Fitting a nanobody to a DUF6292 protein

A surface that mixes greasy strands with charged loops poses a chemical problem: a binder must cover the nonpolar patches while supplying partners for any polar groups it takes away from water. The target here, a DUF6292 domain-containing protein from Amycolatopsis, has such a site.

Target sequence: MDIDDSTPQWRRLCHYVSEVAVAVGVGPEACCCSPDTRANAYIAVEHRIPRYAERDVALLWDEENGWAVAVETGCGEDLLVLHYLDGEITPAPDVVADFLDSVVLSTPAATPHPIG

Starting nanobody: QVQLQESGGGLVMTGGSLRLSCAVSGRTFDRDTIAWFRQAPGKEREFVSGMSWSDGSTYSADSVKDRFTISRDKTKNTVYLQMNSLKPEDTAVYYCAALQLISGRVIYDAEFYLYWGQGTQVTVSS

All structures and outcomes below are computed, and none is a laboratory measurement. Numbering is sequential along each chain, with no antibody scheme. Each step alters the incumbent, the best design so far. Residues belong to the binder unless marked as the target's.

Q: In CDR3, S103 hydrogen-bonds to target D78, while I107 has no steady partner. Is predicted binding increased, decreased or unchanged by S103->P + I107->Y?

A: Increased, and this becomes the incumbent. P103 merely rests against target D78, but Y107 hydrogen-bonds to target T73 and D78 and lies against both and C75. A ring tipped with a hydroxyl plausibly suits this partly polar loop, though the replacements share the credit.

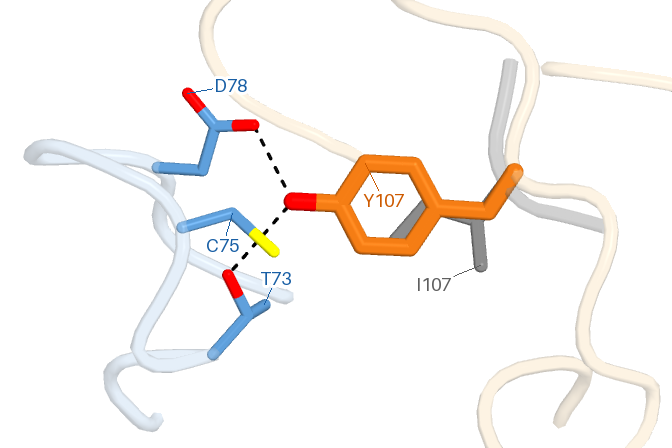
I107->Y beside target T73, C75 and D78, with the old side chain gray, the new one orange and target residues blue. Dashes in these pictures mark polar contacts in a single prediction; the text counts only contacts that most of the models share.

Q: P103 rests on target D78, G104 has no steady partner, and L114 touches target L80 and L82. Does P103->G + G104->S + L114->F weaken or strengthen the modelled association?

A: It strengthens it, and all are carried forward. G103 and S104 only graze target D78, whereas F114 meets target Y52, L82, H83 and T107. The broader ring probably fills this recess better, although a looser loop could also help.

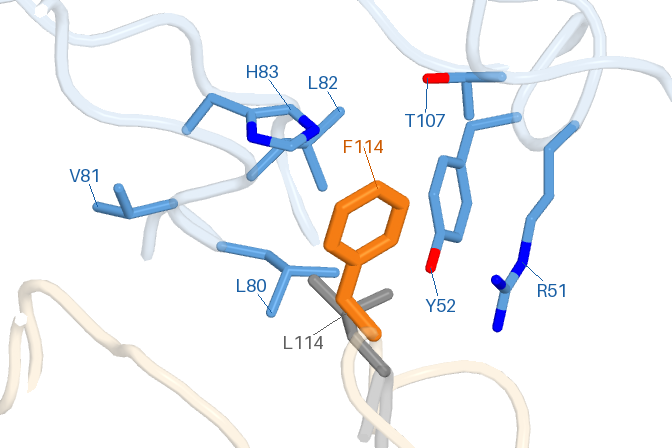
L114->F among target Y52, L82, H83 and T107.

Q: R105 lies against target C75 and D78, F114 occupies its recess, and Y115 hydrogen-bonds to the target L82 backbone. Is the target predicted to be held more firmly with R105->K + F114->M + Y115->T?

A: No, far less firmly. K105 keeps the same neighbors, but M114 loses target H83 and T107, and T115 makes no lasting contact. Losing the aromatic side chains is the likelier cause.

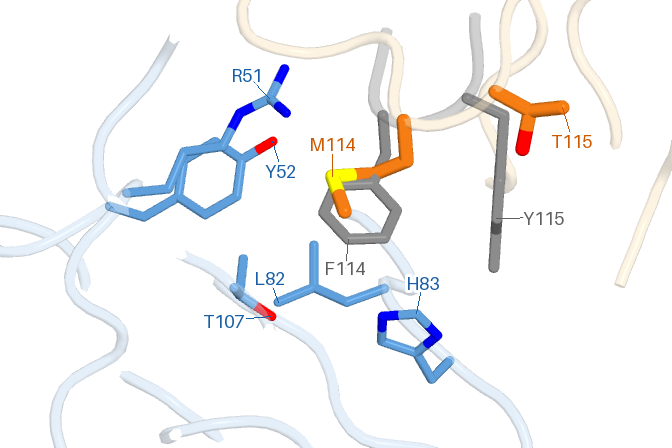
F114->M + Y115->T near target Y52, L82, H83 and T107.

Q: Y107 grips the target's T73 to D78 loop, and F114 spans target Y52, L82, H83 and T107. Does predicted binding survive Y107->I + F114->L intact?

A: No, it weakens greatly. With these starting residues restored, I107 finds no partner and L114 reaches only target L82. This suggests that the rings, singly or together, account for much of the earlier gain.

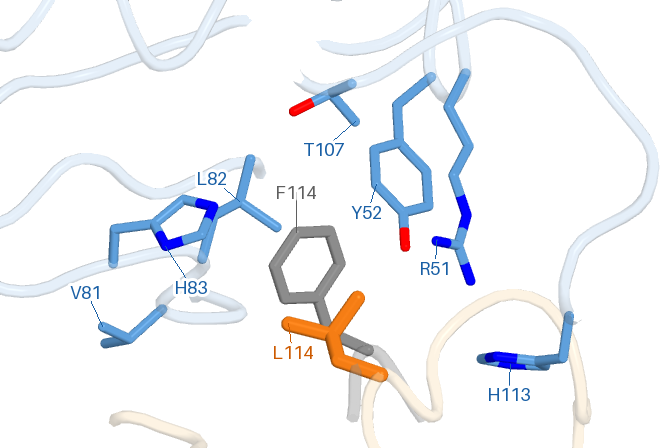
F114->L near target Y52, L82, H83 and T107.

Q: F29 in CDR1 touches target N65 and Y84, Q100 pairs backbone to backbone with target V81, and S104 grazes target D78. How would you classify the computed effect of F29->K + Q100->S + S104->K?

A: About unchanged, so the incumbent stays. K29 keeps the old contacts and adds a hydrogen bond to target N65, S100 retains the pairing, and K104 remains peripheral. Lysine's long carbon chain may stand in for the ring, and backbone pairing needs no particular side chain.

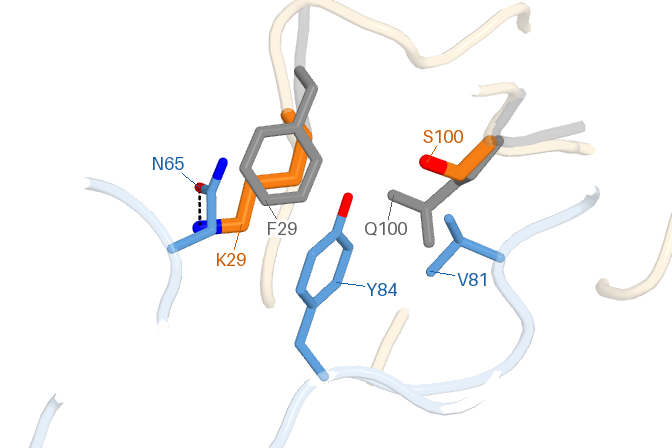
Q100->S + F29->K beside target N65, V81 and Y84.

Q: I102 pairs with the target L79 backbone and leans on target V81, while Y107 hydrogen-bonds to target T73 and D78. Is I102->N + Y107->I expected to weaken or strengthen the association?

A: To weaken it sharply. The binder can no longer be placed reliably. An earlier variant with I107 still docked, so a polar amide among greasy strand residues may add to the damage.

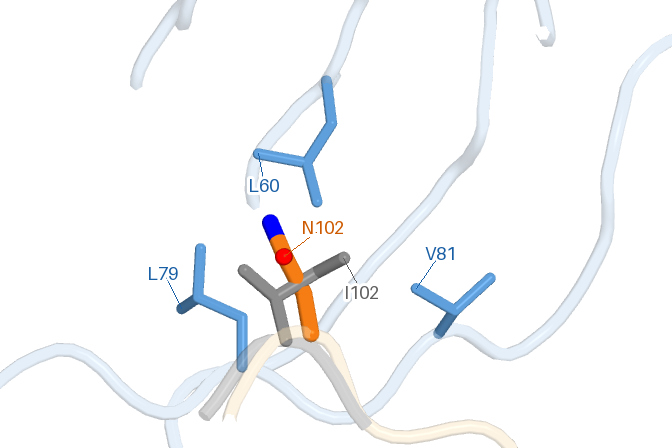
I102->N near target L60, L79 and V81.

Q: E111 forms a salt bridge with target R55 and a backbone hydrogen bond to target Y52, and F112 lies on target R55 and T73. Does E111->G + F112->Y give a firmer modelled hold?

A: No, a much looser one. Y112 keeps its neighbors and adds a hydrogen bond to target R55, but G111 only brushes target R51 and H113, and F114 loses target Y52. Glycine removes the charge and probably slackens this stretch.

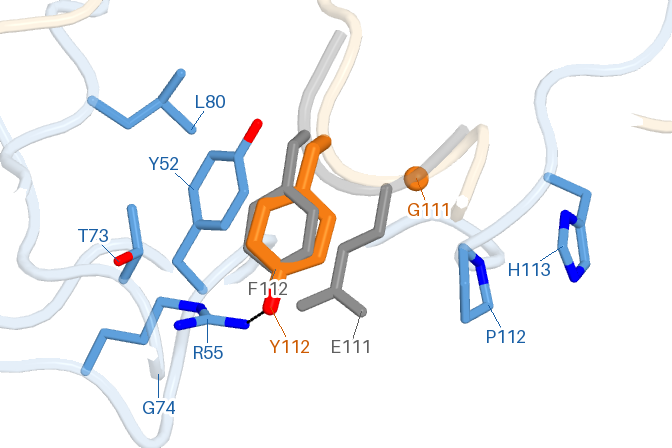
F112->Y + E111->G near target Y52, R55, T73 and H113.

Q: F29 touches target N65 and Y84, R105 touches target C75 and D78, and E111 pairs with target R55. Does computed binding come through F29->W + R105->K + E111->T intact?

A: No, it falls steeply. W29 keeps only target Y84, and K105 only target C75. T111 makes backbone hydrogen bonds to target R51 and Y52 but no salt bridge, and F114 loses most of its packing. The missing charge is one suspect among several.

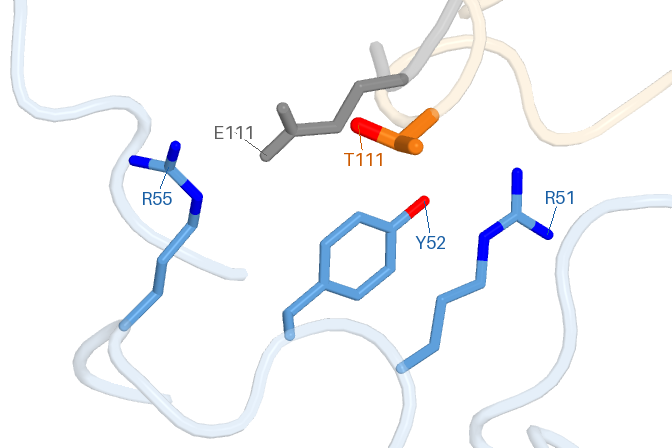
E111->T beside target R51, Y52 and R55.

Q: Q100 pairs with the target V81 backbone, and Y107 covers target T73, C75 and D78. Does Q100->W + Y107->N leave predicted binding increased, decreased or unchanged?

A: Greatly decreased, with no trustworthy arrangement of the complex. Tryptophan may crowd the strand and asparagine may be too short to replace tyrosine, but there are no contacts to check this against.

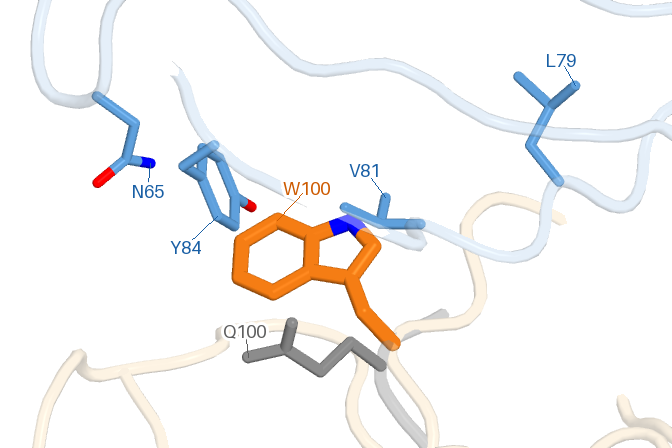
Q100->W near target N65, L79, V81 and Y84.

Q: S104 grazes target D78, E111 bridges to target R55, and F112 rests on target R55 and T73. Does S104->R + E111->D + F112->L weaken or strengthen the predicted association?

A: It weakens it. R104 stays peripheral, L112 hardly reaches the target, and D111 makes backbone hydrogen bonds but no salt bridge. Aspartate has the same charge as glutamate, so reach seems to matter too.

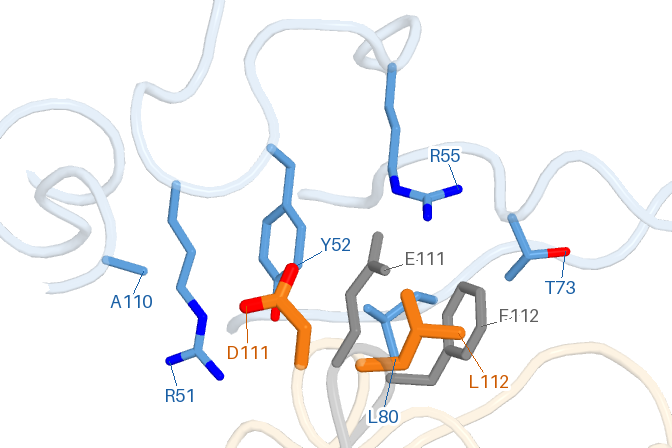
E111->D + F112->L near target R51, Y52, R55 and T73.

Q: L99 skims target L80, and R105 lies against target C75 and D78. Would L99->Y + R105->T be expected to hold the target more firmly?

A: Yes, more firmly, giving a new incumbent. Y99 settles onto target L80, and T105 hydrogen-bonds to target D78, including through backbone, although Y107 no longer packs there. Either wider coverage of the leucine or a short hydroxyl beside the carboxylate could explain the gain.

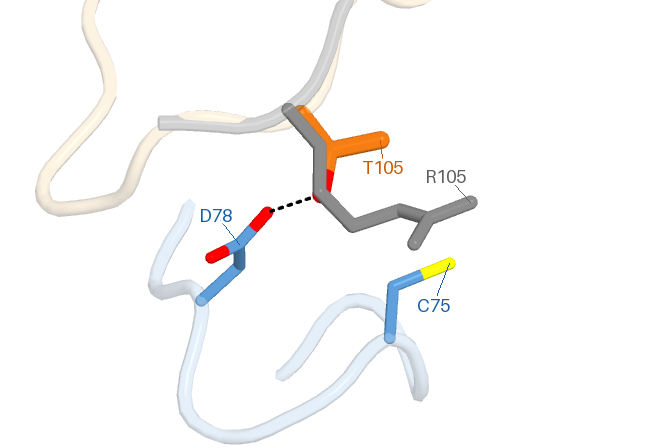
R105->T beside target C75 and D78.

Q: R27 forms a salt bridge with target D86, hydrogen-bonds to the backbone of target N65 and L85, and leans on target Y84. R31 hydrogen-bonds to target Y84, and Y115 to the target L82 backbone. Does modelled binding survive R27->Y + R31->T + Y115->I intact?

A: No, it weakens. Y27 just brushes target N65, T31 and I115 lack steady partners, and F29 slips off as well. CDR1 appears to lose its polar anchors.

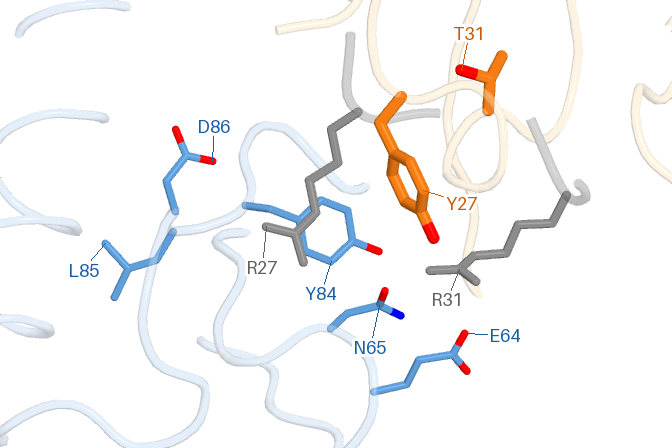
R27->Y + R31->T near target N65, Y84, L85 and D86.

Q: R27 bridges to target D86, F112 rests on target R55 and T73, and Y113 makes a backbone hydrogen bond to target R51. How would you classify the predicted effect of R27->K + F112->W + Y113->L?

A: Binding is greatly decreased. W112 adds target Y52 and L80 to its neighbors, yet K27 and L113 scarcely touch their old partners. Lysine apparently cannot reproduce arginine's spread of hydrogen bonds, and the extra packing does not compensate.

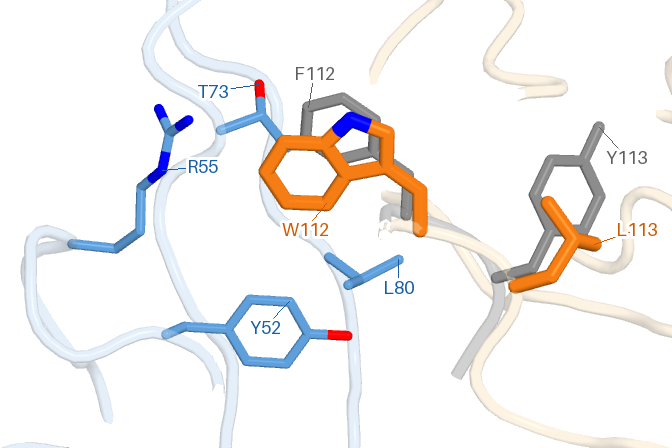
F112->W + Y113->L near target Y52, R55, T73 and L80.

Q: R27 ties together target N65, L85 and D86, Q100 pairs with target V81, and L101 rests on target D78. Does R27->Q + Q100->I + L101->H weaken or strengthen the computed association?

A: It weakens it considerably. I100 keeps the pairing and also packs on target V81, H101 shifts to target L80, and Q27 retains only target Y84. The lost arginine network is the most visible explanation, though it is not isolated.

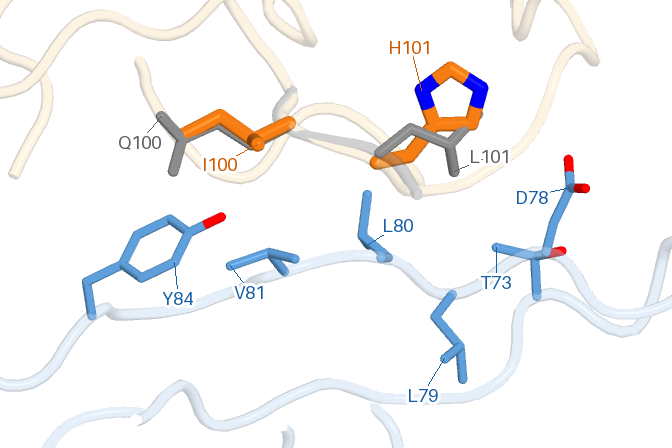
Q100->I + L101->H near target D78, L80 and V81.

Q: I102 sits along target L79 and V81, Y107 hydrogen-bonds to target T73 and D78, and F114 fills the recess by target L82. Is the predicted hold firmer with I102->F + Y107->R + F114->Y?

A: No, it is far weaker, and no dependable complex emerges. Added bulk at snug sites or the loss of Y107 could be responsible.

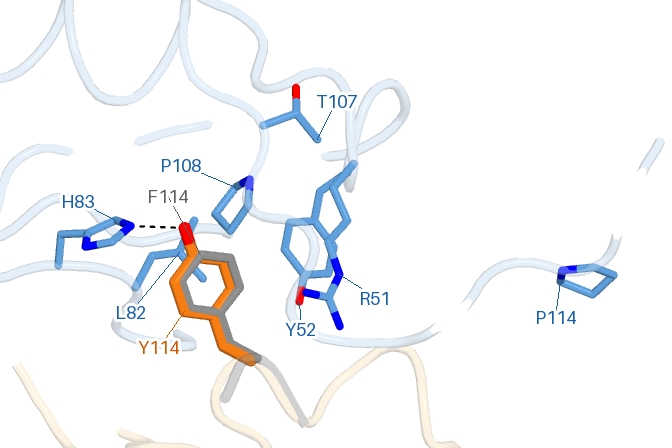
F114->Y among target Y52, L82, H83 and T107.

The best design overall is the one completed by L99->Y + R105->T, which also carries S103->G + G104->S + I107->Y + L114->F. It is predicted to bind far better than the start, with a confidently modelled interface.

Final sequence: QVQLQESGGGLVMTGGSLRLSCAVSGRTFDRDTIAWFRQAPGKEREFVSGMSWSDGSTYSADSVKDRFTISRDKTKNTVYLQMNSLKPEDTAVYYCAAYQLIGSTVYYDAEFYFYWGQGTQVTVSS

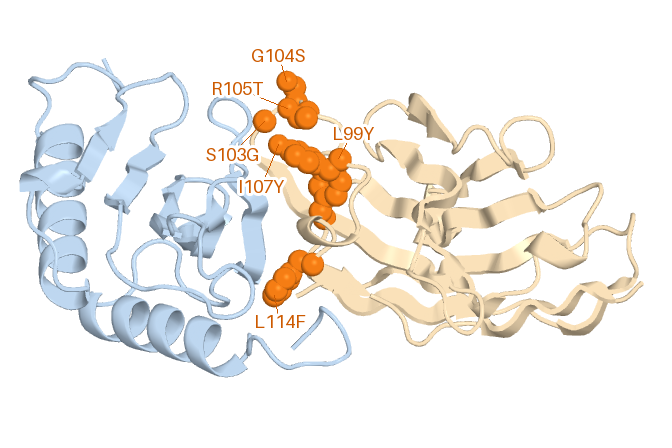
The whole final complex, with the target pale blue, the binder pale orange and side chains that differ from the start as orange spheres.

What does this target want? The predictions favor a CDR3 whose backbone at 100 and 102 pairs with target V81 and L79, with nonpolar isoleucine at 102. They favor tyrosine at 107 against target T73, C75 and D78, phenylalanine at 114 between target Y52 and H83, and Y99 over target L80 together with T105 at target D78. At the edges, they favor charges with enough reach, R27 for target D86 and E111 for target R55, supported by F112 and Y115. Positions 29, 100 and 104 tolerate some polar alternatives.

Because replacements always come in groups, individual assignments remain inferences. On that footing, the predictions argue against removing the rings at 107 and 114, shortening or neutralizing E111, replacing R27 even with lysine, and putting polar or bulkier side chains at 102.